The target is a plant O-methyltransferase dimerisation domain-containing protein from Malus domestica.

Target sequence: MGSTGEAQTTPTQVSDEETNLFAMQLVNAPFLPIVLKAALELDLLEIMAKAGLGTFVSPTDLASQLPTKNPDDPVMLDRMMHLLVSYSILTYSLSMLPDDNVERLYGLGPICKFLT

Starting binder sequence: SNALIDFLEEQIEITKYAVSLIMESRFKYMKEKEDIIKVLVKFKKLESLIEKMEKALEKYEKNGDKDDFDEFIKLQKEILKELQ

Co-folded model of the target and the binder:
């Protein structure tokens, strides 16, 4: 009983990033619509549009324009807007604060002309 | 994996906030008492769905049971439907 030799094939070079991105998009399908609905219904994208082309808006400024204010709004808006950046709906830039802290400022991405 | 669980936990927290933004805005702009009651009932239903979604993810993290992951996804879809 001899063993038959089996040639090992090289692993496929199909991109693991493409496969992982697809899996995350399947998991994420319901998250984006909920967050985008909030941004649209609360006029957050309109606030950025009125700030003008090339202007970025802070989470604190967005929070100041909410109909109901909560202490955590700037932190939570930052997390929410950053999710929209990950879908290329928004863009951001970094701003240096007086205490060497950094904050993200948010602006409209290219797709937003179809949303506002 | 641990990275997937961390991502899903972040999505839960963002979802909770997004729901609260929507519902607090709708509540503030209601003019009729009967409409305010309908908004509050919907908000309570959304809070219940979010709590069930949190529990489903906790069970999935502990046990790795696919049925709990499927429940988590189902509850997320129910939240979106309720916001219509």

All structures and binding effects described here are computed predictions, and none is an experimental finding.

Q: What follows from p.Tyr17Arg/p.Gln76Trp/p.Leu80Phe? Binder Tyr17 hydrogen-bonds to target Asp73 and lies against Met76, Leu77 and Met80. Binder Gln76 touches target Pro30 and Phe31, and binder Leu80 touches target Pro33 and Ile34.

A: The candidate is predicted to bind far worse than the starting design, which remains the current lead. It cannot be placed reliably on the target. Burying a charge at 17 or crowding the binder's third helix could each be responsible.

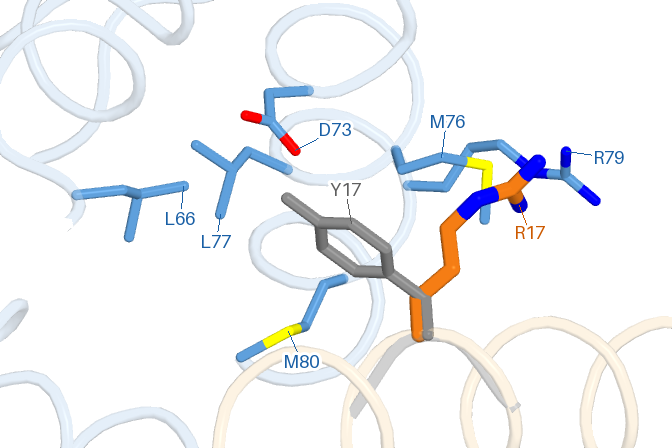
p.Tyr17Arg overlaid on the earlier pose near target Asp73, Met76 and Met80, with the old side chain gray, the new one orange and target residues blue. Here and below, any dashes link polar atoms that lie close in one sampled model; a bond that most other predictions lack is treated as absent in the text.

Q: How does p.Leu21His/p.Lys28Thr fare? Binder Leu21 sits among target Leu42, Leu66 and Met80, while binder Lys28 rests on target Pro67 and hydrogen-bonds to its backbone.

A: It scores far below the current lead, with no dependable binding arrangement. Polar histidine may suit this oily patch poorly, and threonine is probably too short to replace lysine.

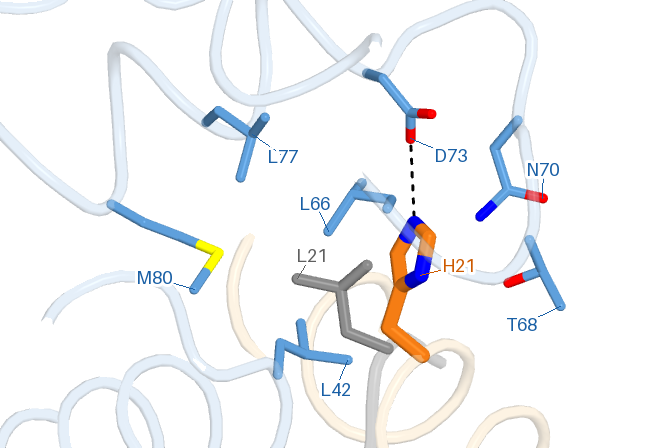
p.Leu21His with target Leu42, Leu66 and Met80.

Q: And p.Val19Ala/p.Leu21Met/p.Leu80His? Binder Val19 only grazes target Ile34, binder Leu21 occupies the oily patch, and binder Leu80 covers target Pro33 and Ile34.

A: The set is predicted to be very damaging, and its position is uncertain. Methionine stays hydrophobic, so its shape or the polar histidine at 80 may be at fault.

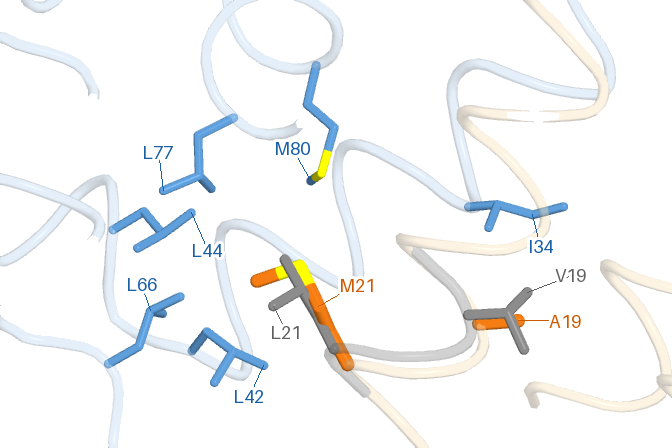
p.Leu21Met and p.Val19Ala with target Ile34, Leu42, Leu66 and Met80.

Q: What about p.Ile14Arg/p.Leu21Ile? Binder Ile14 lies against target Arg79, Met80 and Leu83, and binder Leu21 shares that methionine.

A: The modelled interface deteriorates sharply, leaving no trustworthy pose. Arginine would bring positive charge beside target Arg79, although isoleucine's different branching may also matter.

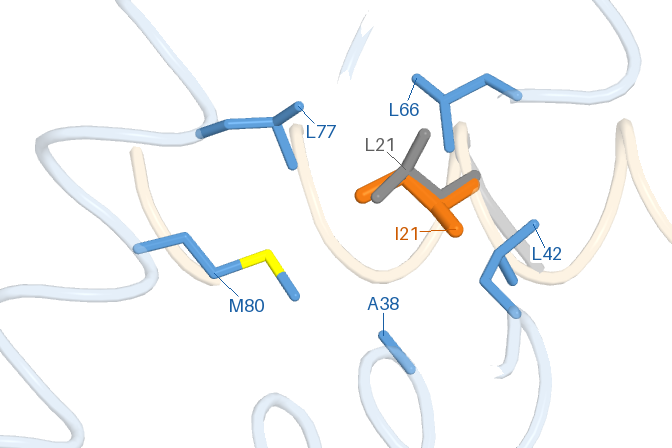
p.Leu21Ile overlaid on the earlier pose near target Leu42, Leu66 and Met80.

Q: What does p.Ala18Asn/p.Phe69Tyr do? Binder Ala18 lightly brushes target Ile34, Val35 and Ala38, and binder Phe69 touches target Val27.

A: This pair is predicted to bind far worse, and no reliable complex emerges. Both mutations add polar groups beside nonpolar surface, and asparagine may also need more room than is available.

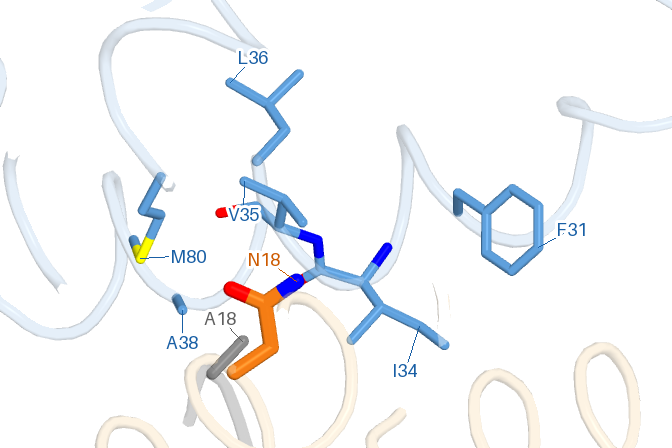
p.Ala18Asn overlaid on the earlier pose near target Ile34, Val35 and Ala38.

Q: How does p.Glu24Tyr/p.Lys28Tyr compare? Binder Glu24 hydrogen-bonds to target Asn70, and binder Lys28 to the backbone of target Pro67.

A: It scores far below the current lead. Binder Tyr24 finds no steady partner, Tyr28 touches target Pro67 without the hydrogen bond, and binder Tyr29 loses that proline. The rings seem to be poor substitutes for flexible polar chains along this loop.

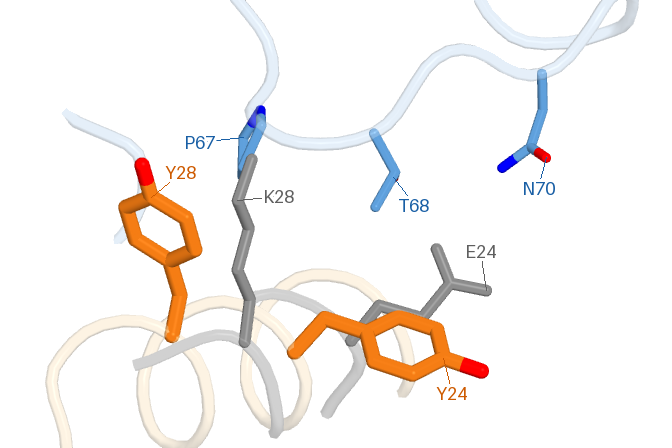
p.Lys28Tyr and p.Glu24Tyr with target Pro67, Thr68 and Asn70.

Q: What comes of p.Leu8Met/p.Gln11Asn/p.Lys81Ala? Binder Leu8 and Gln11 both touch target Phe31, whereas binder Lys81 has no steady target contact.

A: The modelled interface improves, and this candidate becomes the current lead. Binder Met8 just reaches target Val27, Asn11 keeps target Phe31, and Ala81 stays out of contact. Binder Ile14 shifts from target Met80 and Leu83 toward Phe31, binder Glu13 gains a salt bridge with target Arg79, and binder Lys77 meets target Pro30. The helices may seat better, but no single mutation can be credited.

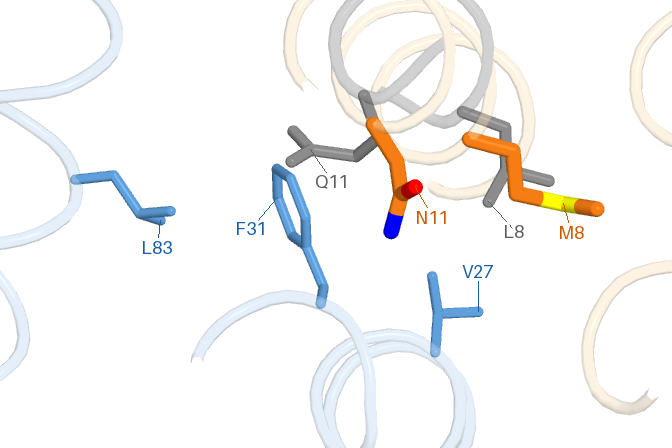
p.Gln11Asn and p.Leu8Met with target Val27, Phe31 and Leu83.

Q: What happens with p.Ala3Gly/p.Glu10Arg/p.Thr15Ile? Binder Ala3 makes no steady contact, binder Glu10 forms a salt bridge with target Arg79, and binder Thr15 touches target Ile34.

A: The combination is predicted to be highly damaging. Binder Ile15 adds contact with target Phe31, but Arg10 has no steady partner, and binder Lys28 loses its hydrogen bond. Charge reversal beside target Arg79 is a likely cost, and glycine may weaken the helix.

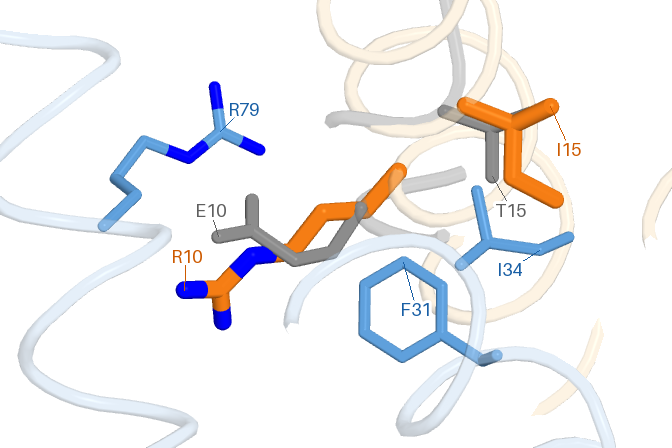
p.Thr15Ile and p.Glu10Arg with target Phe31, Ile34 and Arg79.

Q: Where does p.Ser25Lys/p.Gln76Glu stand? Binder Ser25 touches target Leu42, and binder Gln76 lies against target Pro30, Phe31 and Ile34.

A: It is predicted to bind better and becomes the current lead, carrying the earlier gains in sequence with it. Binder Lys25 keeps target Leu42, reaches Pro67, hydrogen-bonds to the Glu41 backbone and forms a salt bridge with Asp43. Binder Glu76 retains its neighbours. Binder Asn11 gains a hydrogen bond to target Asn28, while the Glu13 salt bridge disappears. Lysine's long stem and charged tip plausibly explain the improvement, though neither mutation is tested alone.

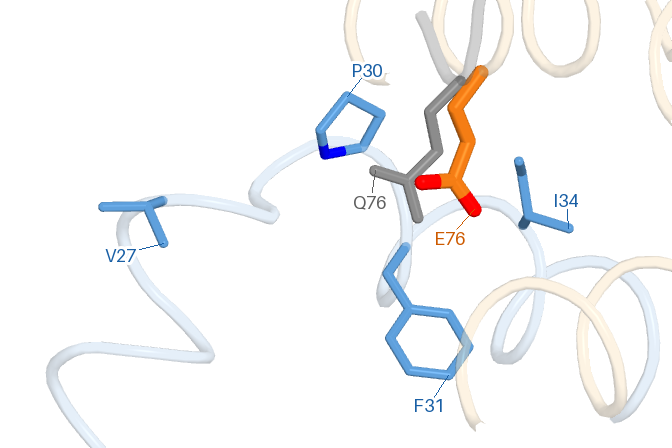
p.Gln76Glu with target Val27, Pro30, Phe31 and Ile34.

Q: What is the effect of p.Phe7Ser/p.Ile22Phe? Binder Phe7 spreads across target Leu21, Met24, Gln25, Asn28 and Phe31, and binder Ile22 rests on target Lys37 and Ala38.

A: Predicted binding is far worse. Binder Ser7 offers only a hydrogen bond to target Asn28, and binder Phe22 trades target Ala38 for Glu41. The small polar residue probably cannot make up for the ring's broad coverage.

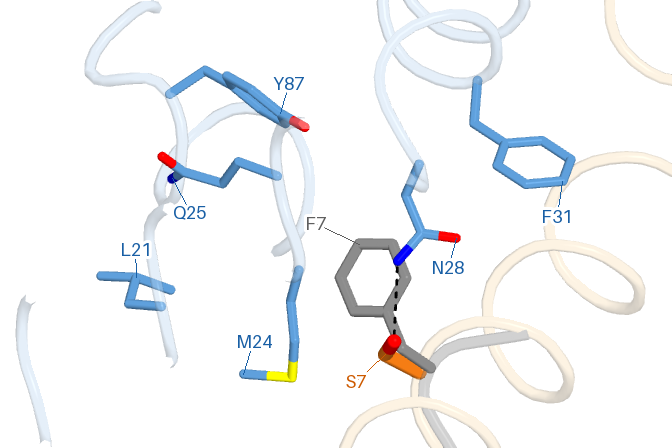
p.Phe7Ser with target Leu21, Met24, Gln25, Asn28 and Phe31.

Q: How about p.Ile22Trp/p.Glu24Ser? Binder Ile22 contacts target Lys37 and Ala38, while binder Glu24 touches target Thr68 and hydrogen-bonds to Asn70.

A: The modelled interface deteriorates greatly. Binder Trp22 hydrogen-bonds to target Glu41 but gives up isoleucine's contacts, and binder Ser24 only skims target Pro67 and Thr68. The large ring may fit poorly where isoleucine sat.

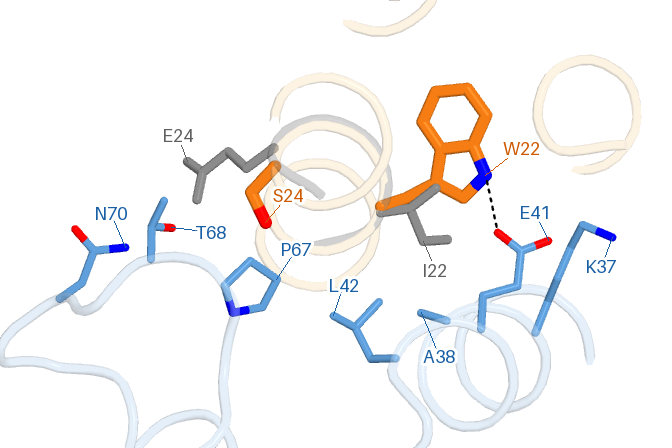
p.Ile22Trp and p.Glu24Ser with target Lys37, Ala38, Glu41, Thr68 and Asn70.

Q: What does p.Ile22Leu/p.Lys25Arg bring? Binder Ile22 meets target Lys37 and Ala38, and binder Lys25 engages target Glu41, Leu42, Asp43 and Pro67.

A: The candidate scores below the current lead. Binder Leu22 trades target Lys37 for Glu41. Binder Arg25 keeps the hydrogen bond and salt bridge but loses target Pro67. With the chemistry conserved, shape seems to matter at one or both positions.

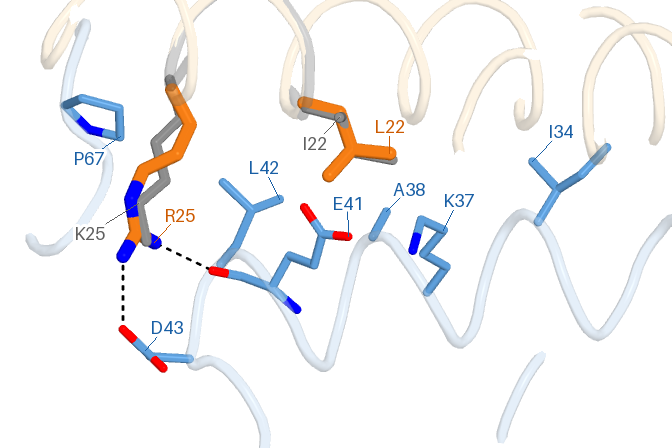
p.Lys25Arg and p.Ile22Leu with target Lys37, Ala38, Glu41, Asp43 and Pro67.

Q: And p.Leu21Ala/p.Leu80Ser? Binder Leu21 contacts target Leu42, Leu66 and Met80, and binder Leu80 contacts target Pro33 and Ile34.

A: The pair is predicted to be damaging. Binder Ala21 retains only target Leu42, and binder Ser80 only target Ile34, so lost hydrophobic coverage is the likely cost. The drop is milder than with other replacements at 21, but the accompanying mutations and backgrounds differ.

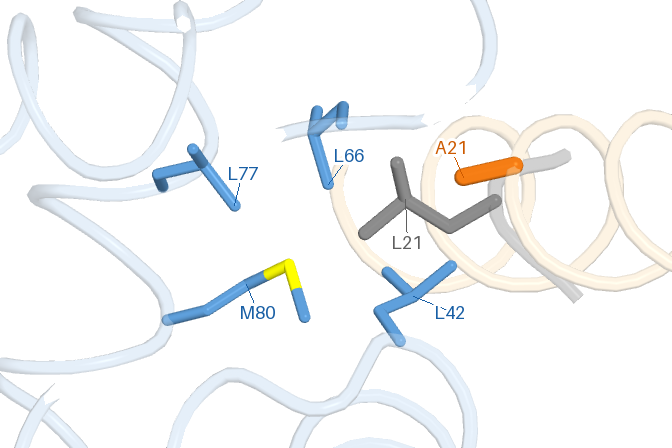
p.Leu21Ala with target Leu42, Leu66 and Met80.

Q: How does p.Phe7Leu/p.Glu76Gln perform? Binder Phe7 spans the target surface from Leu21 to Phe31, and binder Glu76 touches target Pro30, Phe31 and Ile34.

A: It is predicted to bind far worse. Binder Leu7 reaches only target Met24 and Val27. Binder Gln76 keeps target Pro30 and moves to Val27, hydrogen-bonding to its backbone, while binder Ile14 loses target Met80 and Leu83. Earlier leads accommodate Gln76, so the missing ring is the stronger suspect.

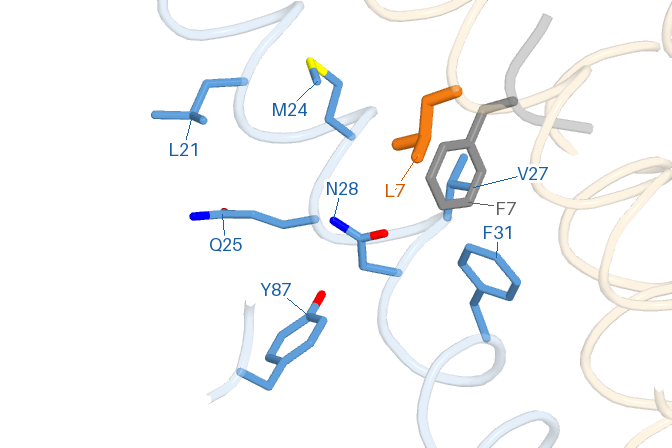
p.Phe7Leu with target Met24, Val27, Asn28 and Phe31.

Q: What results from p.Lys25Ile/p.Ile79Val? Binder Lys25 bonds to target Asp43 and the Glu41 backbone while touching Leu42 and Pro67, and binder Ile79 touches target Ile34.

A: This candidate scores far below the current lead. Binder Val79 still meets target Ile34. Binder Ile25 keeps the nonpolar contacts but cannot form either polar bond, which suggests that lysine's charged tip matters.

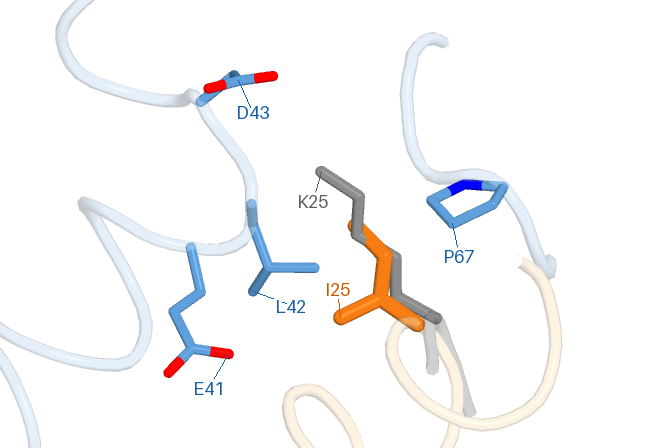
p.Lys25Ile with target Glu41, Leu42, Asp43 and Pro67.

Q: What about p.Ile14Ala/p.Tyr17Asp/p.Ile22Phe? Binder Ile14 touches target Phe31, Arg79, Met80 and Leu83. Binder Tyr17 bonds to target Asp73 and covers Met76, Leu77 and Met80, and binder Ile22 meets target Lys37 and Ala38.

A: The set is predicted to be severely damaging, with no credible placement on the target. It removes central hydrophobic bulk and would put an acid beside target Asp73, either of which could contribute.

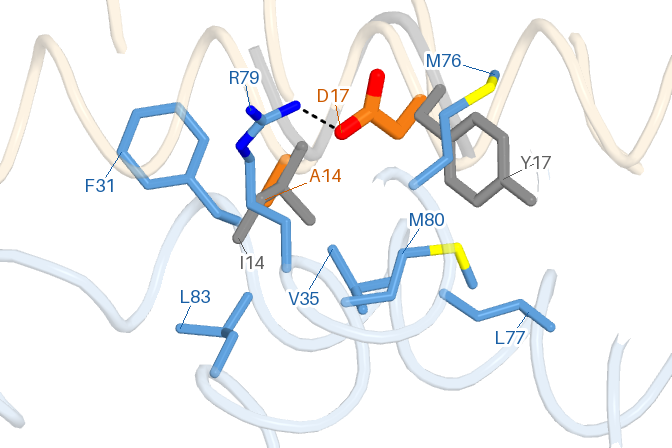
p.Tyr17Asp and p.Ile14Ala with target Phe31, Met76, Arg79, Met80 and Leu83.

Q: How does p.Phe7Leu/p.Glu24Ala/p.Glu76Gln fare? Binder Phe7 and Glu76 flank target Phe31, and binder Glu24 contacts target Thr68 and Asn70.

A: It is predicted to bind worse than the current lead. Binder Leu7 again reaches only target Met24 and Val27, Gln76 keeps only target Pro30, and Ala24 grazes target Pro67 and Thr68. The loss is smaller than without p.Glu24Ala. The contacts do not explain this, but it suggests the hydrogen bond to target Asn70 is not essential.

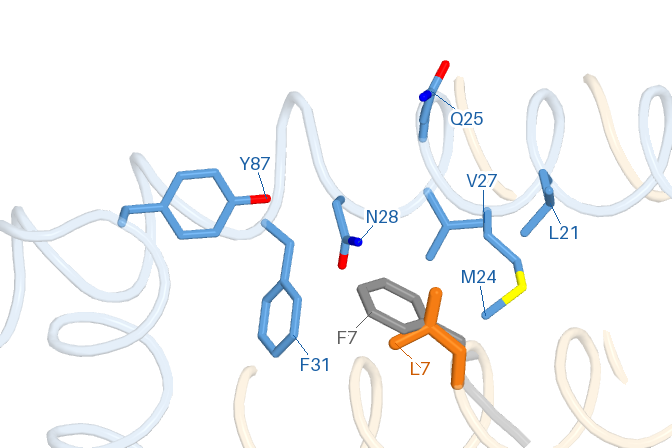
p.Phe7Leu with target Met24, Gln25, Val27 and Phe31.

The best design overall carries p.Leu8Met/p.Gln11Asn/p.Ser25Lys/p.Gln76Glu/p.Lys81Ala. It is predicted to bind far better than the starting design, with a confidently modelled interface.

Final binder sequence: SNALIDFMEENIEITKYAVSLIMEKRFKYMKEKEDIIKVLVKFKKLESLIEKMEKALEKYEKNGDKDDFDEFIKLEKEILAELQ

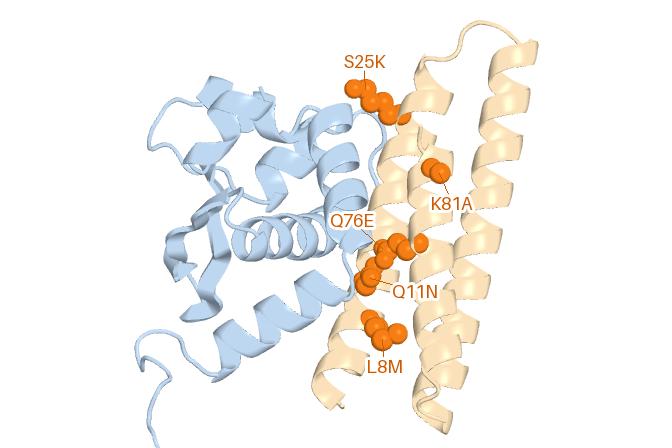
The whole final complex, with the target pale blue, the binder pale orange and side chains that differ from the start as orange spheres.

The predictions favor a binder whose first helix lays hydrophobic side chains along the target: an aromatic ring at 7 near target Met24 and Phe31, isoleucine at 14, tyrosine at 17 and leucine at 21 around target Met80, and isoleucine at 22 against target Lys37 and Ala38. On the third helix, binder Ile79, Leu80 and Leu83 cover target Ile34.

Around this core, the favored polar pairings are binder Glu10 with target Arg79, binder Asn11 with target Asn28, binder Lys25 with target Asp43 and the Glu41 backbone, and binder Lys28 with the target Pro67 backbone. The predictions argue against charges at binder positions 14 and 17, a positive charge at 10, a larger polar residue at 18, rings at 22, and smaller side chains at 7 or 21. Because every candidate combines mutations, these preferences remain inferences.